# Side-chain changes in a minibinder against a histidine kinase domain

The target comes from a Candidatus Colwellbacteria protein containing a signal transduction histidine kinase dimerisation/phosphoacceptor domain.

Target sequence: MENPGEGQEDHLRVLKHNLKTPLTVVKGYLSFWKNDSNLRFPPKKQKEFVMKALENAEKLEELINTTFEEIMKDYEKKENKVI

Starting minibinder, 79 residues: SIVKKAEKLLKKVKKPDADQKEVYEEGIELIEDIDAFFLDIFSAGKSGSASRKEDLKARKELRKATSLFKEILETLASQ

Modelled complex:
């Protein structure tokens, strides 16, 4: 039987790592606009940056959904095991 | 709540007189809140400290807040 604490810590570490990239990209693009009011990229480039931020928010959403599906499967297994 | 924060920011972004610096700063706060909320729910669910009902409610709130955040970004891209 594996150590539950060790497995849980590895999952959290992997989750934090997978979240870091899309989170950093979204925050970077938002911070860029906040801090660069006097220097402007061309409007085409600004839209490109927002679209990249959106792609990464979609990756974050997918990770959230997949993670919750794993948690819900754990609840279903516990319920079926009792019955 | 994280959903109410997201709804407020979306309304603000749609207004023509929105302060762009304020919008982006609130957007950073919102995505950080979403990330922290997700990690807290994940921890509570894995440890068994949250009931199934609590997890389902939290999942609905997190999904809605994330969807609203995407809509905020889409709105910014259209401007």
């Amino acid at each position: 039987m594996e150590n539950p604490g060790e497995g849980q810590e590895d999952h959290l570490r992997v989750l934090k790592h997978n979240l870091k990239t899309p989170l950093t990209v979204v925050k970077g693009y938002l911070s860029f606009w906040k801090n660069d009011s006097n220097l402007r990229f061309p409007p085409k480039k600004q839209k490109e940056f927002v679209m990249k931020a959106l792609e990464n928010a979609e990756k974050l959403e997918e990770l959230i959904n997949t993670t919750f599906e794993e948690i819900m499967k754990d609840y279903e297994k516990k319920e079926n095991k009792v019955i | 709540s994280i959903v109410k924060k997201a709804e407020k920011l979306l309304k603000k972004v749609k207004k023509p007189d929105a302060d762009q610096k304020e919008v982006y700063e609130e957007g950073i706060e919102l995505i950080e809140d979403i990330d922290a909320f997700f990690l807290d729910i994940f921890s509570a669910g894995k440890s068994g400290s949250a009931s199934r009902k609590e997890d389902l409610k939290a999942r609905k709130e997190l999904r809605k807040a994330t969807s609203l955040f995407k809509e905020i970004l889409e709105t910014l891209a259209s401007q």

The site is a helical surface where nonpolar target residues such as L23, V26, L30, L54 and F68 lie among charged ones such as K27, E61 and E79. The binder meets it mainly with helices 2 and 3.

All structures and outcomes here are computed predictions, and none has been checked by experiment. Each variant is compared with the working design, the best so far, which is initially the starting sequence. Mutations are always in the binder, and target residues are marked as such.

## E74->S

Q: Does E74->S improve predicted binding?

A: No; it is neither better nor worse, and E74 stays. On helix 3, glutamate rests against target L54, which the shorter serine only grazes. That contact seems to contribute little.

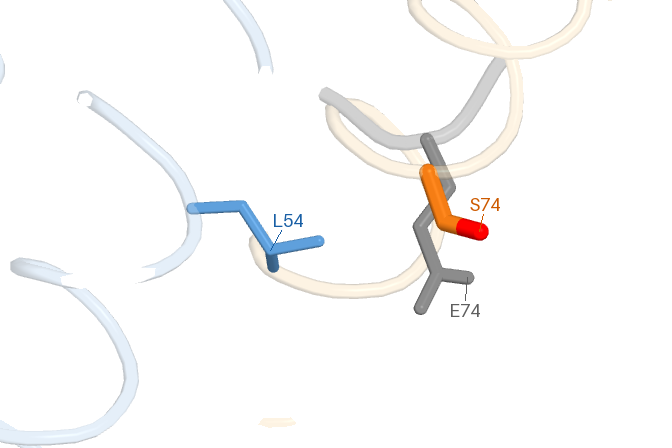
E74->S beside target L54, with the old side chain gray, the new one orange and target residues blue. These views use one predicted model apiece and draw its polar contacts as dashes; a bond that most other predictions lack is treated as absent in the text.

## K70->F

Q: Would you expect K70->F to destabilise the complex?

A: Yes, the complex is likely destabilised, so K70 stays. This helix 3 lysine lies against target L54, E58 and E61, forming a salt bridge with the last. The variant cannot be placed reliably, but a rigid aromatic ring may fit this partly acidic patch poorly.

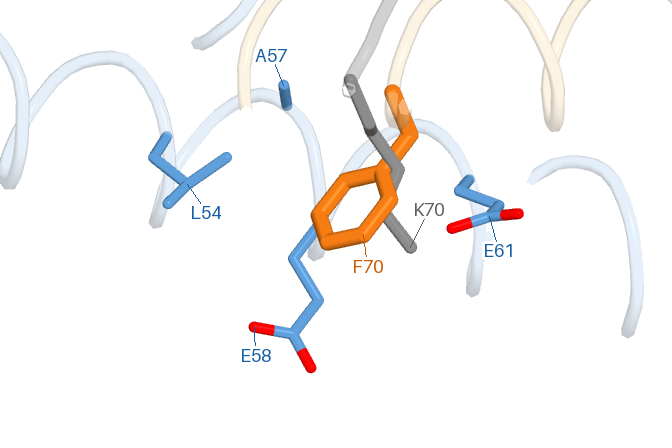
K70->F with target L54, A57, E58 and E61.

## I31->V/L56->I/R63->Y

Q: How does I31->V/L56->I/R63->Y compare with the working design?

A: It probably underperforms and is set aside. I31 on helix 2 nestles among target L23, V26, K27 and L60. On helix 3, R63 hydrogen-bonds to target N65, while L56 has no steady partner. A smaller valine or a lost hydrogen bond could be responsible, but the variant's pose is too uncertain to tell.

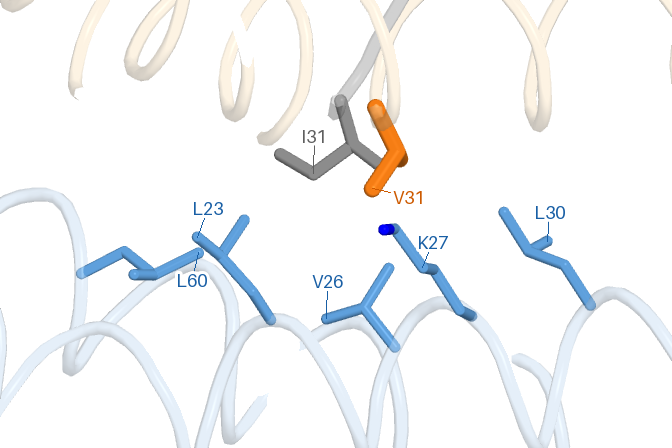
I31->V with target L23, V26, K27, L30 and L60.

## F42->W/L73->H/A77->Y

Q: Does F42->W/L73->H/A77->Y represent an improvement in binding?

A: No, a regression is predicted, and the working design stands. F42 on helix 2 contacts target L12, L15, T67 and I71. On helix 3, L73 meets target A53 and L54, and A77 meets target M51. No dependable pose emerges for the variant. Larger rings may crowd these mostly nonpolar sites, or histidine may be too polar.

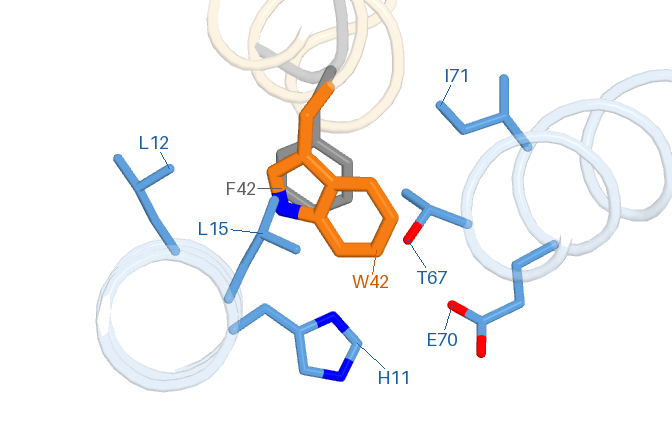
F42->W, with the variant laid onto the earlier design's pose, near target L12, L15, T67 and I71.

## E25->R/L56->F/A77->T

Q: Is E25->R/L56->F/A77->T likely to destabilise the complex?

A: Yes, it probably does, and none of the mutations is kept. E25 on helix 2 lies against target K34, where arginine could bring charge repulsion. Threonine adds bulk where A77 meets target M51, and phenylalanine enlarges a residue with no steady contact. The new contacts are uncertain, so the cause remains open.

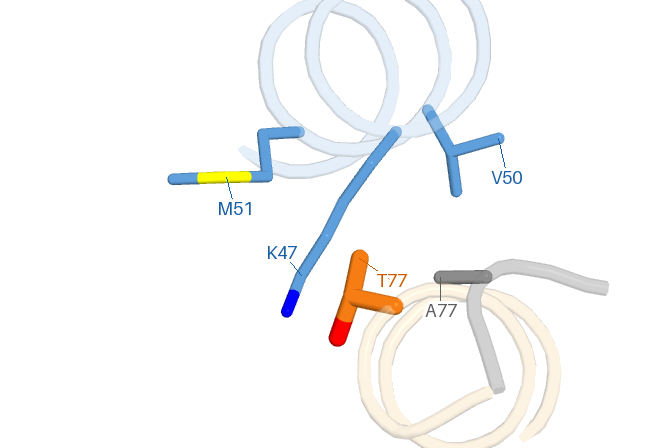
A77->T with target K47, V50 and M51.

## G45->A

Q: How does G45->A fare against the working design?

A: It probably outperforms it and becomes the new working design. Glycine on helix 2 only brushes target Y75, and alanine only brushes target L12, so direct contact explains little. Alanine favors helices and may steady this one.

Elsewhere, binder L56, R59 and R63 gain contacts with target Y75, I71 and F68, respectively. Helix 2 loses some packing, along with the salt bridge from binder E32 to target K27.

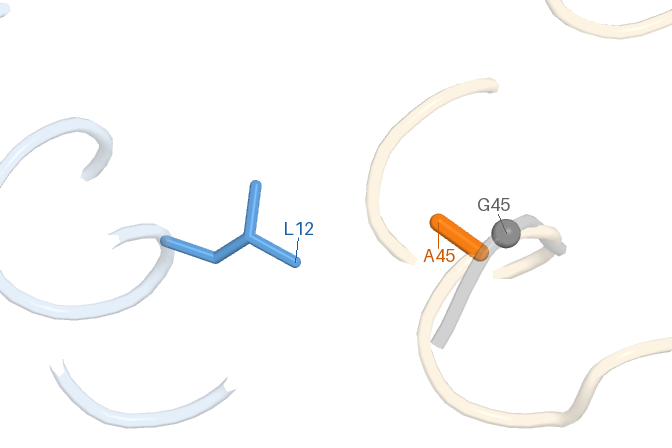
G45->A near target L12, with the old binder laid onto the new pose.

## I31->W/R59->V/R63->V

Q: Does I31->W/R59->V/R63->V improve binding to the target?

A: No, a large regression is predicted, and the variant is dropped. I31 fits against target L23, V26 and K27. On helix 3, R59 reaches target F68 and I71, and R63 reaches target N65 and F68. Tryptophan may be too bulky and the valines too short, though there is no reliable pose to confirm either idea.

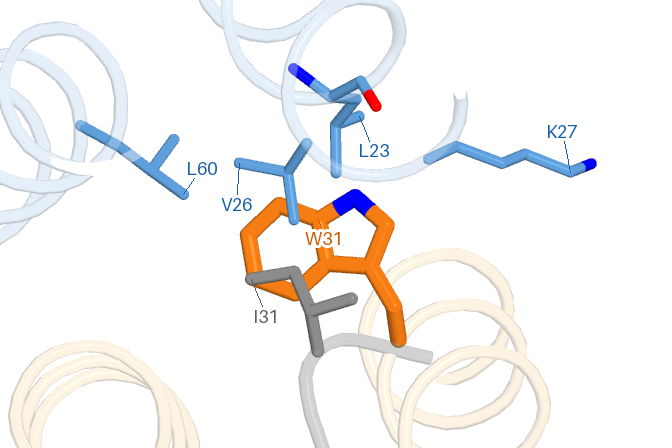
I31->W with target L23, V26, K27 and L60.

## F38->Q/F42->E/R52->Y

Q: Would you expect F38->Q/F42->E/R52->Y to destabilise the complex?

A: No, stability likely stays the same, and the working design is retained. On helix 2, F38 currently contacts target K16 and L19, and F42 contacts target L12. Q38 merely grazes target L23, and E42 has no steady partner. On helix 3, Y52 keeps arginine's contact with target Y75 but loses its salt bridge to target E79.

Binder E32 regains its bridge to target K27, which may compensate. Still, the contacts do not fully explain why losing both phenylalanines is tolerated.

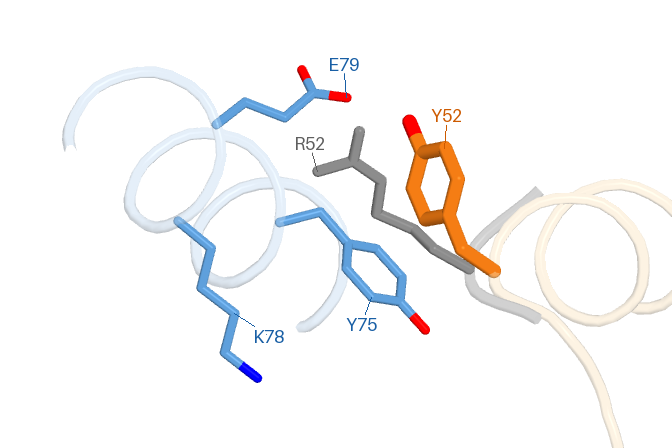
R52->Y with target Y75, K78 and E79.

## F69->I

Q: How does F69->I affect the binder relative to the working design?

A: The variant probably underperforms, so F69 stays. From helix 3, the ring spans target V26, L30 and A57, whereas isoleucine scarcely reaches target A57. Being nonpolar seems insufficient here without the ring's reach.

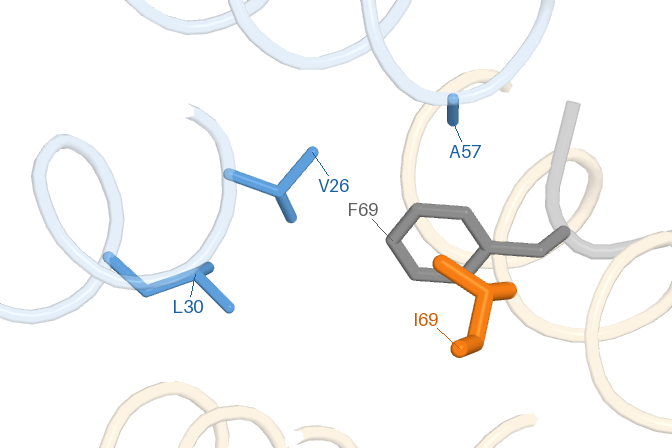
F69->I with target V26, L30 and A57.

## D55->V

Q: Does D55->V represent an improvement in binding?

A: Yes, a large improvement is predicted, and it joins G45->A in the working design. Aspartate on helix 3 touches and hydrogen-bonds to target Y75. Valine gives up that bond but sits against both target F68 and Y75.

Burying a charge beside aromatic rings is costly, so a nonpolar side chain plausibly suits this patch better. Contacts also shift farther away, with binder I31 regaining target L60 and binder L62 losing target I64.

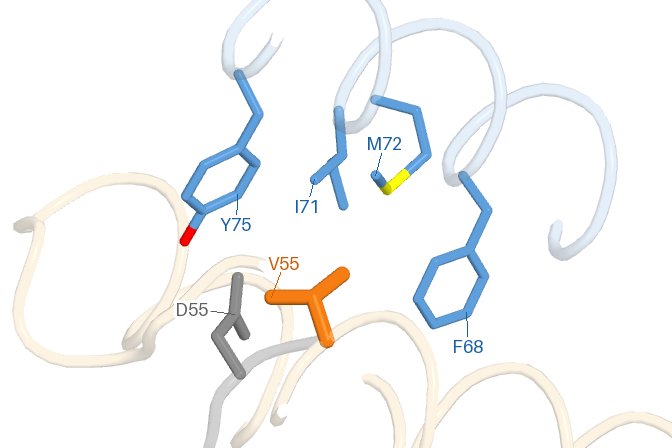
D55->V with target F68, I71, M72 and Y75.

## Q20->L

Q: Is Q20->L likely to destabilise the complex?

A: No, stability is probably unchanged, and this variant is not adopted. Glutamine on helix 2 only skims target W33 and Q46, and leucine finds no lasting contact. The position appears peripheral.

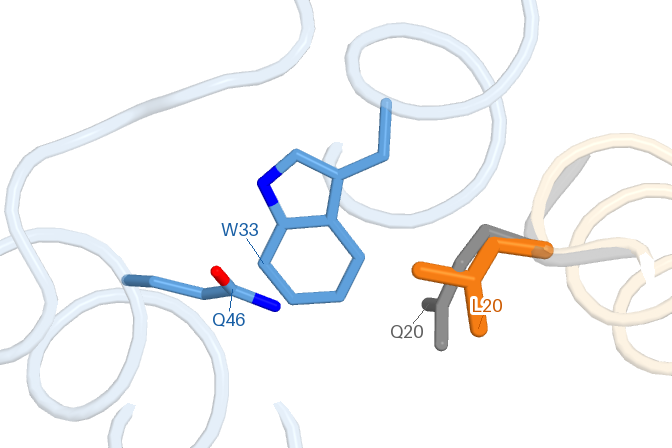
Q20->L with target W33 and Q46.

## Q20->L/I28->Q/D35->A

Q: How does Q20->L/I28->Q/D35->A compare with the working design?

A: It probably outperforms it, and all three helix 2 mutations are carried forward. Q28 keeps isoleucine's contacts with target L30 and S31, loses target K27 and adds a hydrogen bond to target S31. A35 touches target L23 as aspartate does, but without setting a charge against leucine.

L20 again has no steady partner. Since it makes no clear difference alone, the gain likely comes from position 28, position 35 or both.

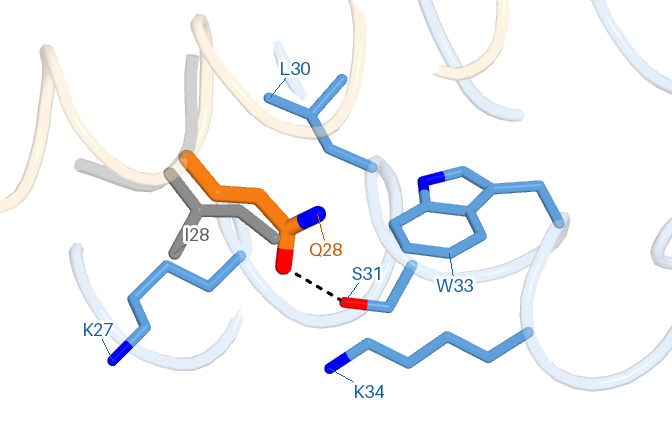
I28->Q with target K27, L30, S31, W33 and K34.

## A35->K

Q: Does A35->K improve predicted binding?

A: No, it is a predicted regression, and A35 stays. Lysine still contacts target L23 but returns a charge to that nonpolar surface, which may be the cost. Along the same helix, binder K21, Y24 and I31 lose contact with target W33, F32 and V26, respectively.

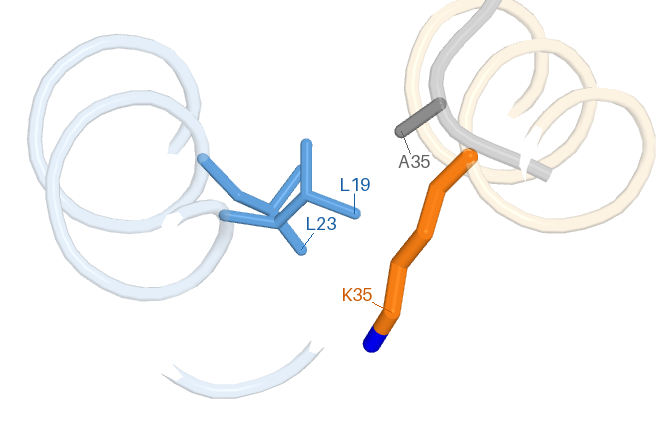
A35->K with target L19 and L23.

## E74->S in the current working design

Q: Would you expect E74->S to destabilise the complex in this background?

A: No, stability likely stays the same, and E74 is retained. Serine again reduces the contact with target L54 to a light touch. The same result in two backgrounds suggests that little depends on this glutamate.

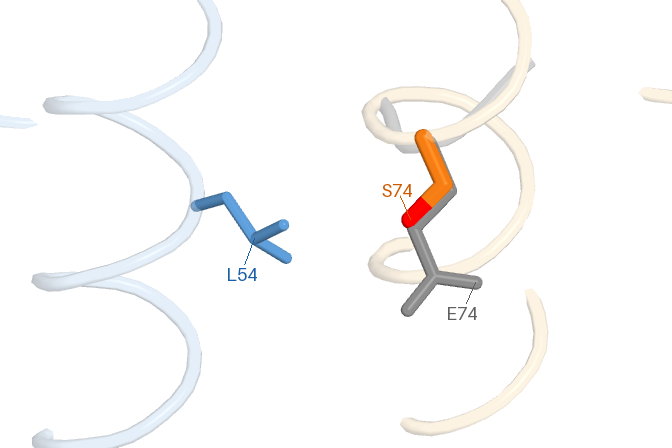
E74->S beside target L54.

## K70->L

Q: How does K70->L fare against the working design?

A: It probably matches it, so K70 stays. Leucine gives up the salt bridge to target E61, keeps target L54 and E58, and adds target A57. The charge therefore looks replaceable, which suggests that the trouble with phenylalanine here is its size or shape.

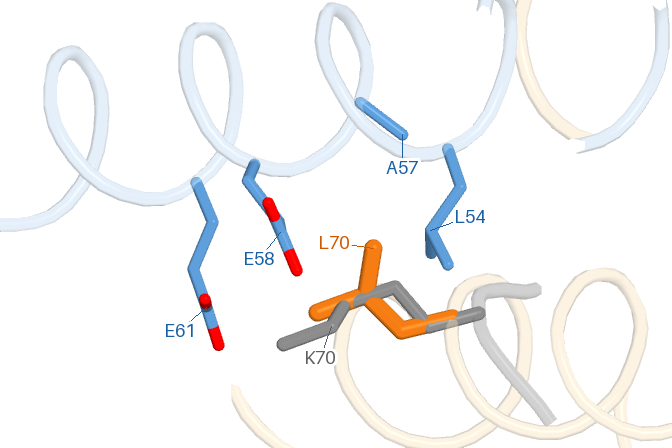
K70->L with target L54, A57, E58 and E61.

## I31->L

Q: Does I31->L represent an improvement in binding?

A: No, a regression is predicted, and I31 stays. Leucine keeps target L23 and V26 but loses target L60, and several contacts elsewhere on helix 2 disappear. The two side chains are isomers, so the site seems sensitive to where the chain branches.

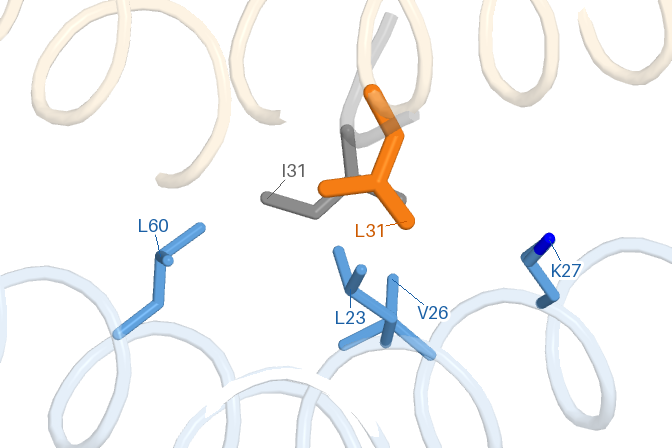
I31->L with target L23, V26, K27 and L60.

## A35->I/I41->L/F42->M

Q: Is A35->I/I41->L/F42->M likely to destabilise the complex?

A: No, stability is probably unchanged, and the working design stands. On helix 2, I35 extends alanine's contact with target L23 to target L19 and L60, while L41 keeps target F68. M42 retains target L15, T67 and I71, trading target H11 and L12 for F68. Binder R63 loses its hydrogen bond to target N65. These nonpolar swaps may each be harmless, or their effects may cancel.

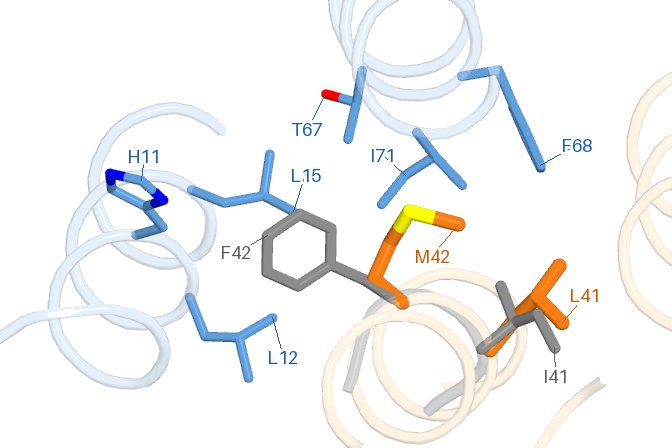
F42->M and I41->L with target H11, L12, L15, T67, F68 and I71.

## The best design: Q20->L/I28->Q/D35->A/G45->A/D55->V

This design ranks far above the start in the predictions, and its interface is modelled with confidence.

Final sequence: SIVKKAEKLLKKVKKPDADLKEVYEEGQELIEDIAAFFLDIFSAAKSGSASRKEVLKARKELRKATSLFKEILETLASQ

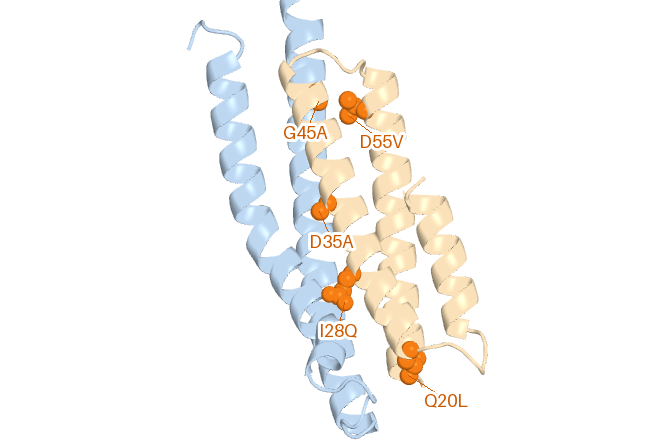
The whole final complex, with the target pale blue, the binder pale orange and side chains that differ from the start as orange spheres.

## What this target wants from a binder

The predictions favor well-fitted nonpolar side chains along helices 2 and 3. The clearest cases are binder V55 against target F68 and Y75, binder I31 against target L23, V26 and L60, and binder F69 across target V26, L30 and A57. Alanine is preferred to glycine at binder position 45, perhaps for helix stability. Glutamine at 28, hydrogen-bonded to target S31, and an uncharged residue at 35 are favored in combination.

Binder F38 and F42 cover the surface around target L15 and T67 in the final model, although variants replacing them can rank about equally. Binder positions 20 and 74 appear permissive, and 70 accepts lysine or leucine.

The predictions argue against aspartate at binder position 55, lysine at 35, leucine at 31, isoleucine at 69 and phenylalanine at 70. Valine and tryptophan at 31, and shortening both R59 and R63, also call for caution, though these appear only alongside other mutations.